# Side-chain swaps in a minibinder against an actinomycete NAD(P)H-dependent oxidoreductase

Target oxidoreductase: MTRLHVISAATRPTSSGRPLARWVTEQARAHGGFEVTPVDLAEIALPFLDEPEYASTGNYAHQHTRDWSALVDSADAFLFVLPMYNGGFSAPFKNAIDFLYNEWKGKAVGLVSYSAGPTGGVPAAEMLLPVLTRLGMLPAERSVAIPGIPKLIGPEGLEAPEALVGDLAGVLEDVAALAAQCAAESVTV

Starting minibinder, 90 residues: QNYVTIVVEGNSFILRLSLLGKDFEFEYEGKSRANMHQKYQKVYQKLAKYLGWDDENDNEDGFVDVEFTEADLEALIAELRALFAEPDEQ

Here is the predicted structure of the unmutated complex.
């Protein structure tokens, strides 16, 4: 089983990202082959980066960092569910990424971006890719973007069309394949 | 239920629309990431024009509800067809 964390990157109280991340979690569980942990960055509630040493040393002074490190380290792969704010990915998300270093390396990651407007968050997801590559993560070849997401939010949560179900399944296939490659390489070395 | 979804794959993307009970799909295959970004920017400008979205400050909560008619749909699809037929600028 691949230990998959679904990270909801939005921290705004009114964010459409929570019902989306809940739906993504449900889809990942239904897909099979994943042990899925939902992670809500608003609940993690990291302060601005306050570590005195570089993350690359692994010498974390604060308990909130060590807790975050343990949570990230326990994943084999990720799905990041992220908004676009002012053309980019959110400041709290970059902050959470910057707290750690070695914990990200070699792990598969799929991107699900969204927006209330027309972009579906594509520019934010694309801006994030060089960051993930620099950390040695393995981005899935496919990613999903969802424009106009408030139109899909009903009283019971996200009302996902069949096309979106199929598109997310494709990202999950890519993540699973990357995670399987990493596991196979570790065994043979 | 009206919706739009996008799948990005490398330098390519697929745009899926379901609007007023009609489904459409457009596929773009680009030669570079820069070309893909330029094409995608033009796509979301067309979506903003007809769906009433403000593309200058596309934030999580920036969606604007406007009336969307059959005539709007015909015009949007015509413009998307023309856009996807255009060669890349580079």

The binder's first strand paired with target strand Arg142–Pro147, beside the target helix bearing Leu164 and Asp167. Its first helix faced target Val122 and Glu126, and a long binder loop ran over target Ala116–Thr119 toward Ser15, Tyr85 and Tyr114.

All structures and binding outcomes came from computed predictions, not measurements. Each mutant was made from and compared with the template, the best design up to that point.

## 1. T5S

T5S was a poorer predicted binder than the starting design. In the first strand, Thr5 had rested against target Leu164, whereas serine hydrogen-bonded to target Asp167. The new bond apparently did not repay the lost nonpolar contact, and the swap was dropped.

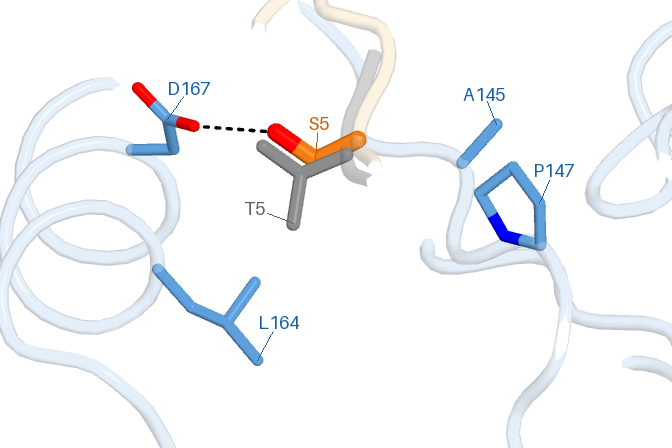
T5S, with the old side chain gray, the new one orange, and target residues including Leu164 and Asp167 blue. Each close-up shows one of several predicted models, with close polar atoms joined by dashes; the description keeps to bonds found in a majority of the models.

## 2. Q1M/D65E

Q1M/D65E left predicted binding about the same and was not kept. Methionine lay against target Leu152, as glutamine had, while loop residue 65 lost its salt bridge to target Lys151. The pose shifted and binder Asp58 shed some contacts, at no evident net cost.

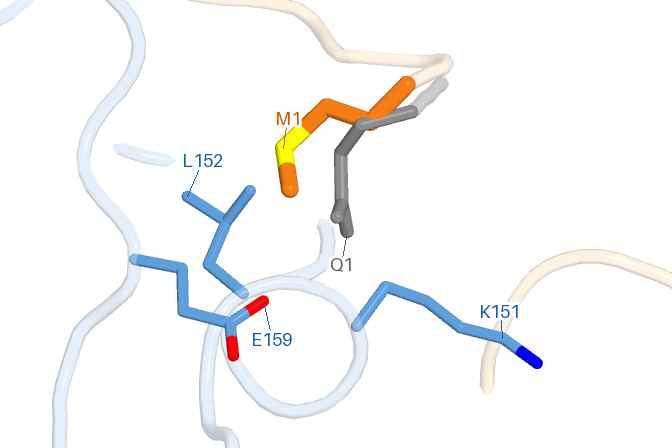
Q1M beside target Lys151, Leu152 and Glu159.

## 3. F63Y/D65P

The F63Y/D65P mutant was a comparable predicted binder, so the template stood. In the binder loop, Phe63 had touched target Ala116, Gly148 and Lys151; tyrosine kept only Lys151 and hydrogen-bonded to it. Proline removed the salt bridge to that lysine, so gains and losses may have balanced.

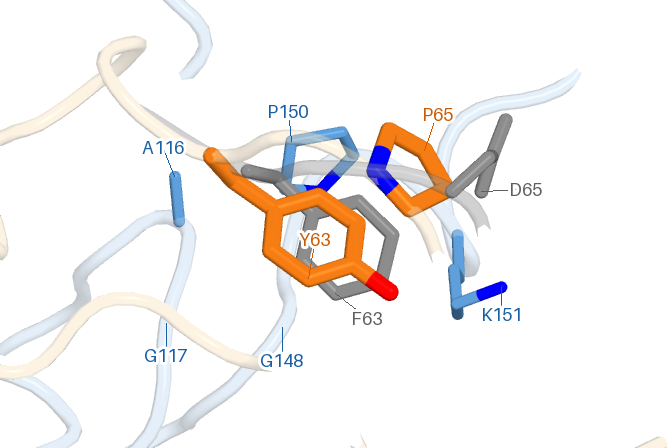
F63Y/D65P near target Ala116, Gly148 and Lys151.

## 4. Y3R/R33A

Y3R/R33A gave a far poorer predicted binder and was discarded. Arg3 retained the first strand's contact with target Pro161 and also reached Leu152, while Ala33 in the helix lost the salt bridge to target Glu126. Either a charge among nonpolar residues or the missing bridge could have been responsible.

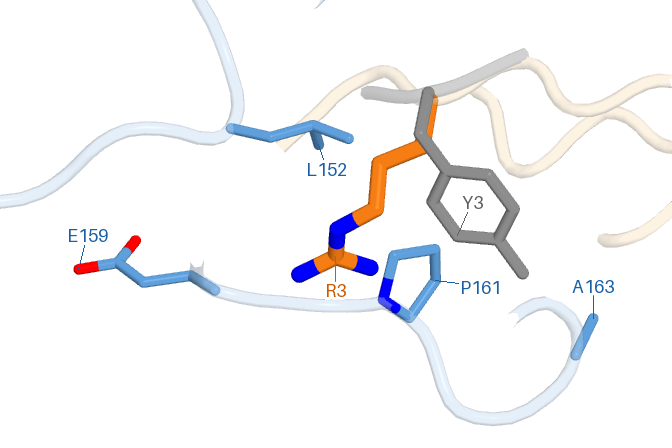
Y3R with target Leu152, Glu159, Pro161 and Ala163.

## 5. Q38E

With Q38E, predicted binding hardly moved, and the template stayed. Neither side chain at this helix position made lasting contact with the target, which probably explained the indifference to an added charge.

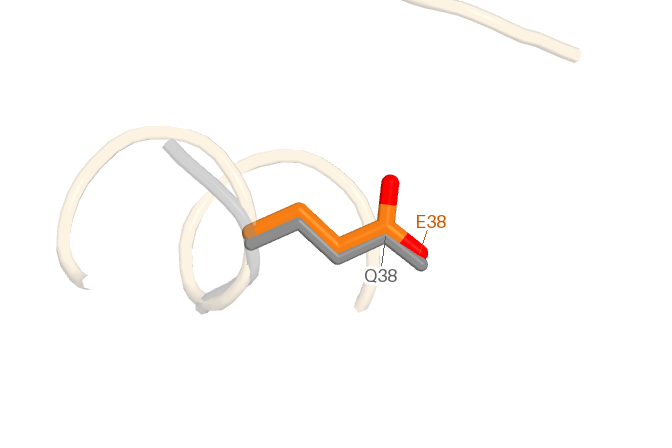
Q38E, with no target residue near enough to draw.

## 6. T5I

T5I made a better predicted binder and became the template. Threonine had touched target Leu164; isoleucine reached both Leu164 and Ala163. Isoleucine keeps the β-branching that suits a strand and replaces a hydroxyl with hydrocarbon. Together with the serine result, this suggested that the patch rewarded nonpolar bulk.

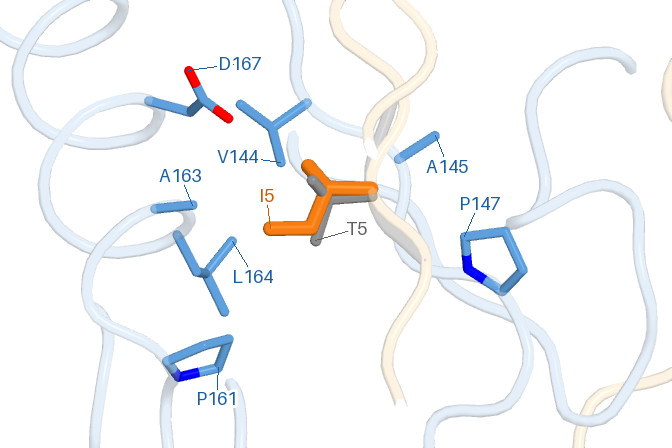
T5I among target residues including Ala145, Ala163 and Leu164.

## 7. N2D

N2D was neither a better nor a poorer predicted binder than the T5I template and was set aside. Near the binder's amino terminus, asparagine had only grazed target Leu152. Aspartate also brushed target Lys151 but formed no salt bridge.

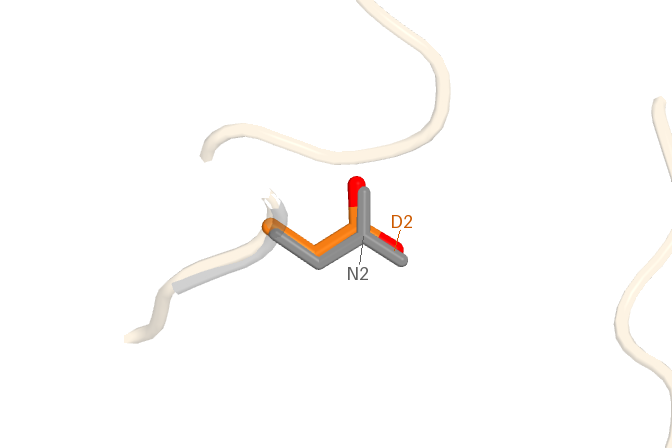
N2D, with no target residue close enough to appear.

## 8. Y44E

The Y44E swap yielded a similar predicted binder and was not adopted. Helix residue Tyr44 had leaned on target Pro118 and Thr119, which glutamate scarcely reached. The ring's contact therefore seemed dispensable in this template.

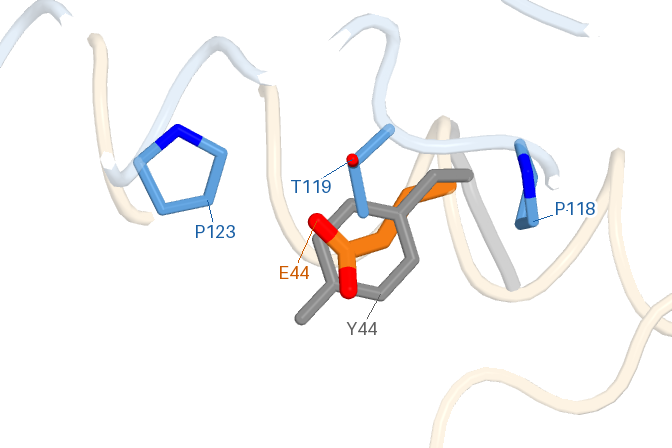
Y44E opposite target Pro118, Thr119 and Pro123.

## 9. R33N

R33N roughly matched the template as a predicted binder and did not replace it. The salt bridge to target Glu126 disappeared, and binder Tyr40 let go of target Thr119. This tolerance cast suspicion on Y3R in mutant 4, although that mutant had alanine at position 33 and a different template.

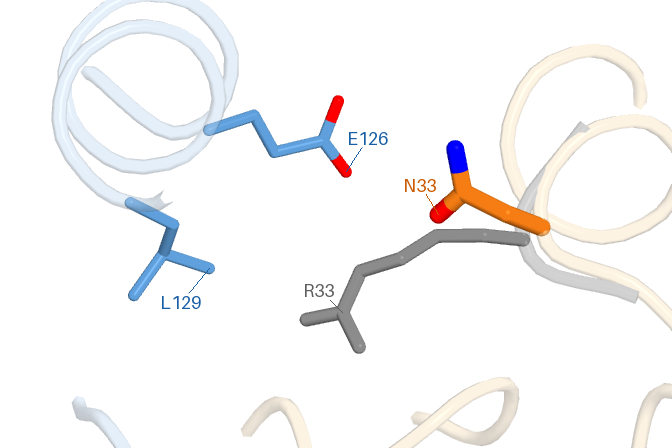
R33N near target Glu126 and Leu129.

## 10. E60W/G62Q

Predicted binding was essentially unchanged by E60W/G62Q, and neither swap was kept. Loop residue Glu60 had hydrogen-bonded to target Ser15, Tyr85, Tyr114 and nearby backbone; tryptophan instead lay against Tyr85 and Asn86. Binder residue 62 remained at the fringe of target Ala116. The contacts did not explain why losing so extensive a polar network cost so little.

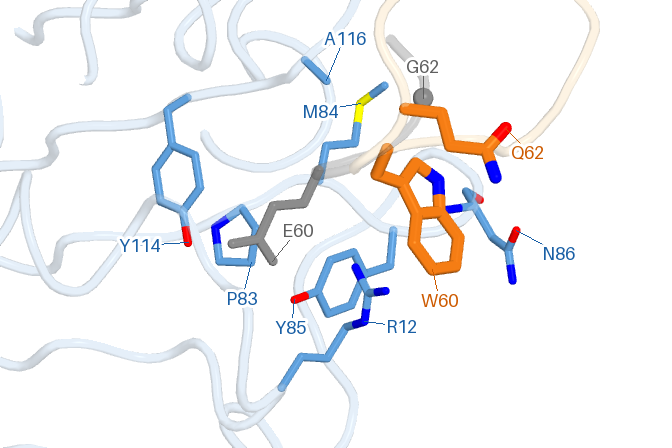
E60W/G62Q with target residues including Tyr85, Asn86, Tyr114 and Ala116.

## 11. Y3F

Y3F proved an equivalent predicted binder, leaving the template in place. Both rings sat against target Pro161 and Ala163, so the tyrosine hydroxyl appeared to add little on this nonpolar surface.

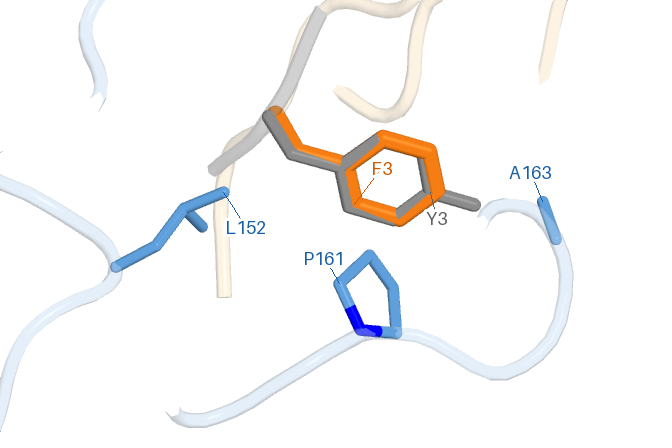
Y3F beside target Leu152, Pro161 and Ala163.

## 12. I5S/W53F

A far poorer predicted binder resulted from I5S/W53F, which was rejected. Serine gave up the strand's contacts with target Ala163 and Leu164. In the loop, Phe53 still covered target Gly117 and Pro118 but, unlike tryptophan, missed Pro147 and Gly148. Serine had already been unfavorable at position 5, though either swap could have contributed here.

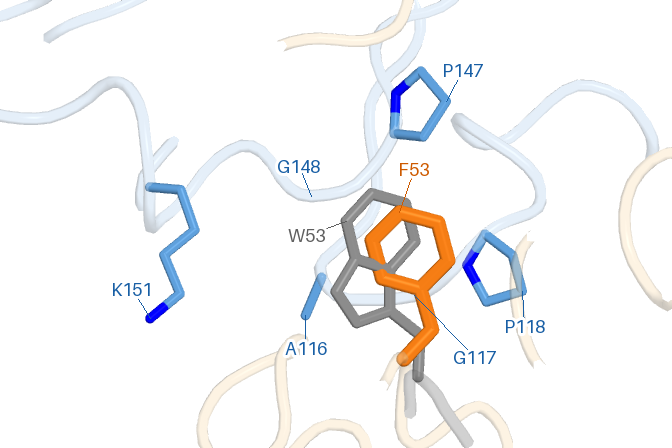
W53F with target residues including Gly117, Pro118, Pro147 and Gly148.

## 13. G62D

G62D made no clear difference to predicted binding and was not carried forward. The loop glycine had only skimmed target Ala116, and aspartate found no stable partner, consistent with a peripheral position.

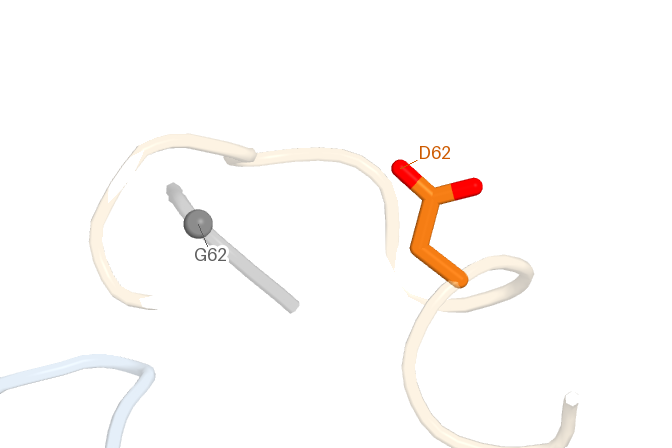
G62D, with the old binder overlaid on the new pose and no target residue near enough to show.

## 14. V4T/W53Y

As a predicted binder, V4T/W53Y was level with the template, which was retained. Threonine, similar in shape to valine, preserved the strand's contact with target Pro147. Tyr53 covered just target Gly117 and Pro118, as phenylalanine had. A smaller ring thus seemed tolerable, pointing toward I5S as the likelier liability in mutant 12.

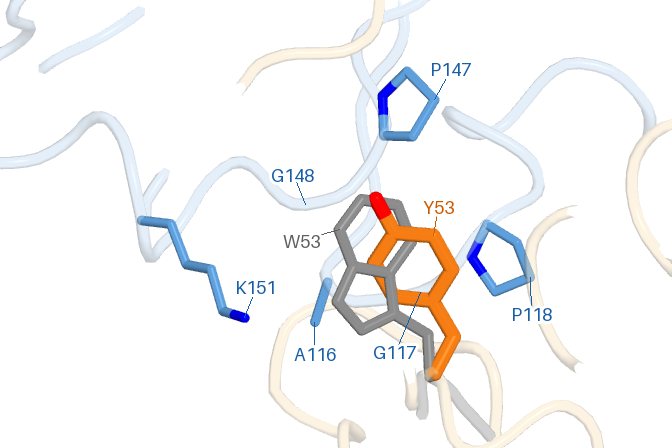
W53Y near target Gly117, Pro118, Pro147 and Gly148.

## 15. V8I/D55S

V8I/D55S was about as good a predicted binder as the template and was left behind. Like valine, Ile8 touched target Val122 and made a backbone hydrogen bond with target Ser143. At loop position 55, serine was as marginal to target Pro118 as aspartate had been.

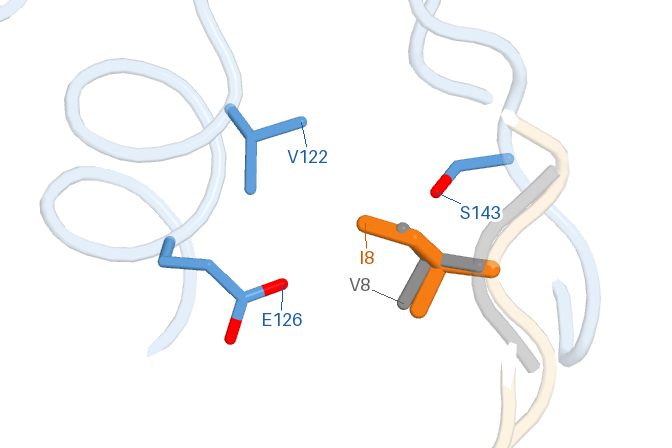
V8I with target Val122, Glu126 and Ser143.

## 16. N2D/D55L

N2D/D55L produced a better predicted binder, and both swaps entered the template. Asp2 remained peripheral, but Leu55 settled against target Pro118, which aspartate had hardly touched. Binder Tyr44 also gained contact with target Pro123, while binder Tyr40 lost target Thr119. Because N2D alone had been neutral, the gain most likely came from leucine, whose hydrocarbon suits a proline ring better than aspartate or serine does.

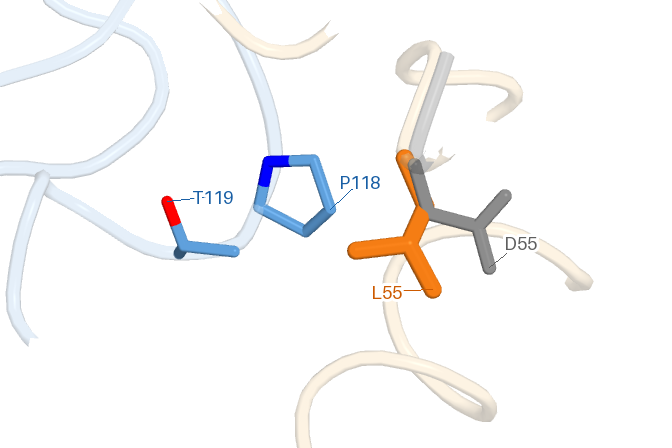
D55L beside target Pro118 and Thr119.

## The best design and what the predictions favored

The best design, N2D/T5I/D55L, was a far better predicted binder than the start.

Its sequence: QDYVIIVVEGNSFILRLSLLGKDFEFEYEGKSRANMHQKYQKVYQKLAKYLGWDLENDNEDGFVDVEFTEADLEALIAELRALFAEPDEQ

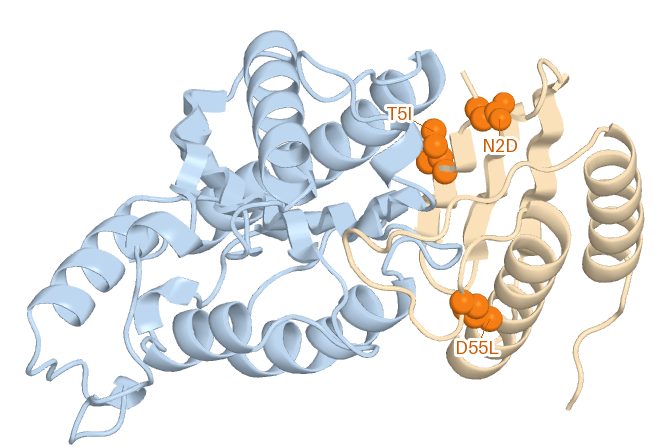
The whole final complex, with the target pale blue, the binder pale orange, and side chains differing from the start as orange spheres.

The modelled interface rested on backbone pairing of binder Ile6 and Val8 with target Ala145 and Ser143. Around it, the predictions favored nonpolar side chains on two patches: isoleucine at binder position 5 against target Ala163 and Leu164, and leucine at 55 against target Pro118. Aromatic rings suited binder position 3 (tyrosine or phenylalanine, on target Pro161) and position 53 (tryptophan or tyrosine, on target Gly117 and Pro118).

Polar contacts appeared more negotiable. The salt bridges of binder Arg33 and Asp65 and the network around binder Glu60 could each be lost in a mutant with little predicted change. Binder Asp58 hydrogen-bonded to target Ser115 and Thr119 but was never swapped, so its importance remained untested. The predictions argued against serine at position 5 and against combining arginine at 3 with alanine at 33.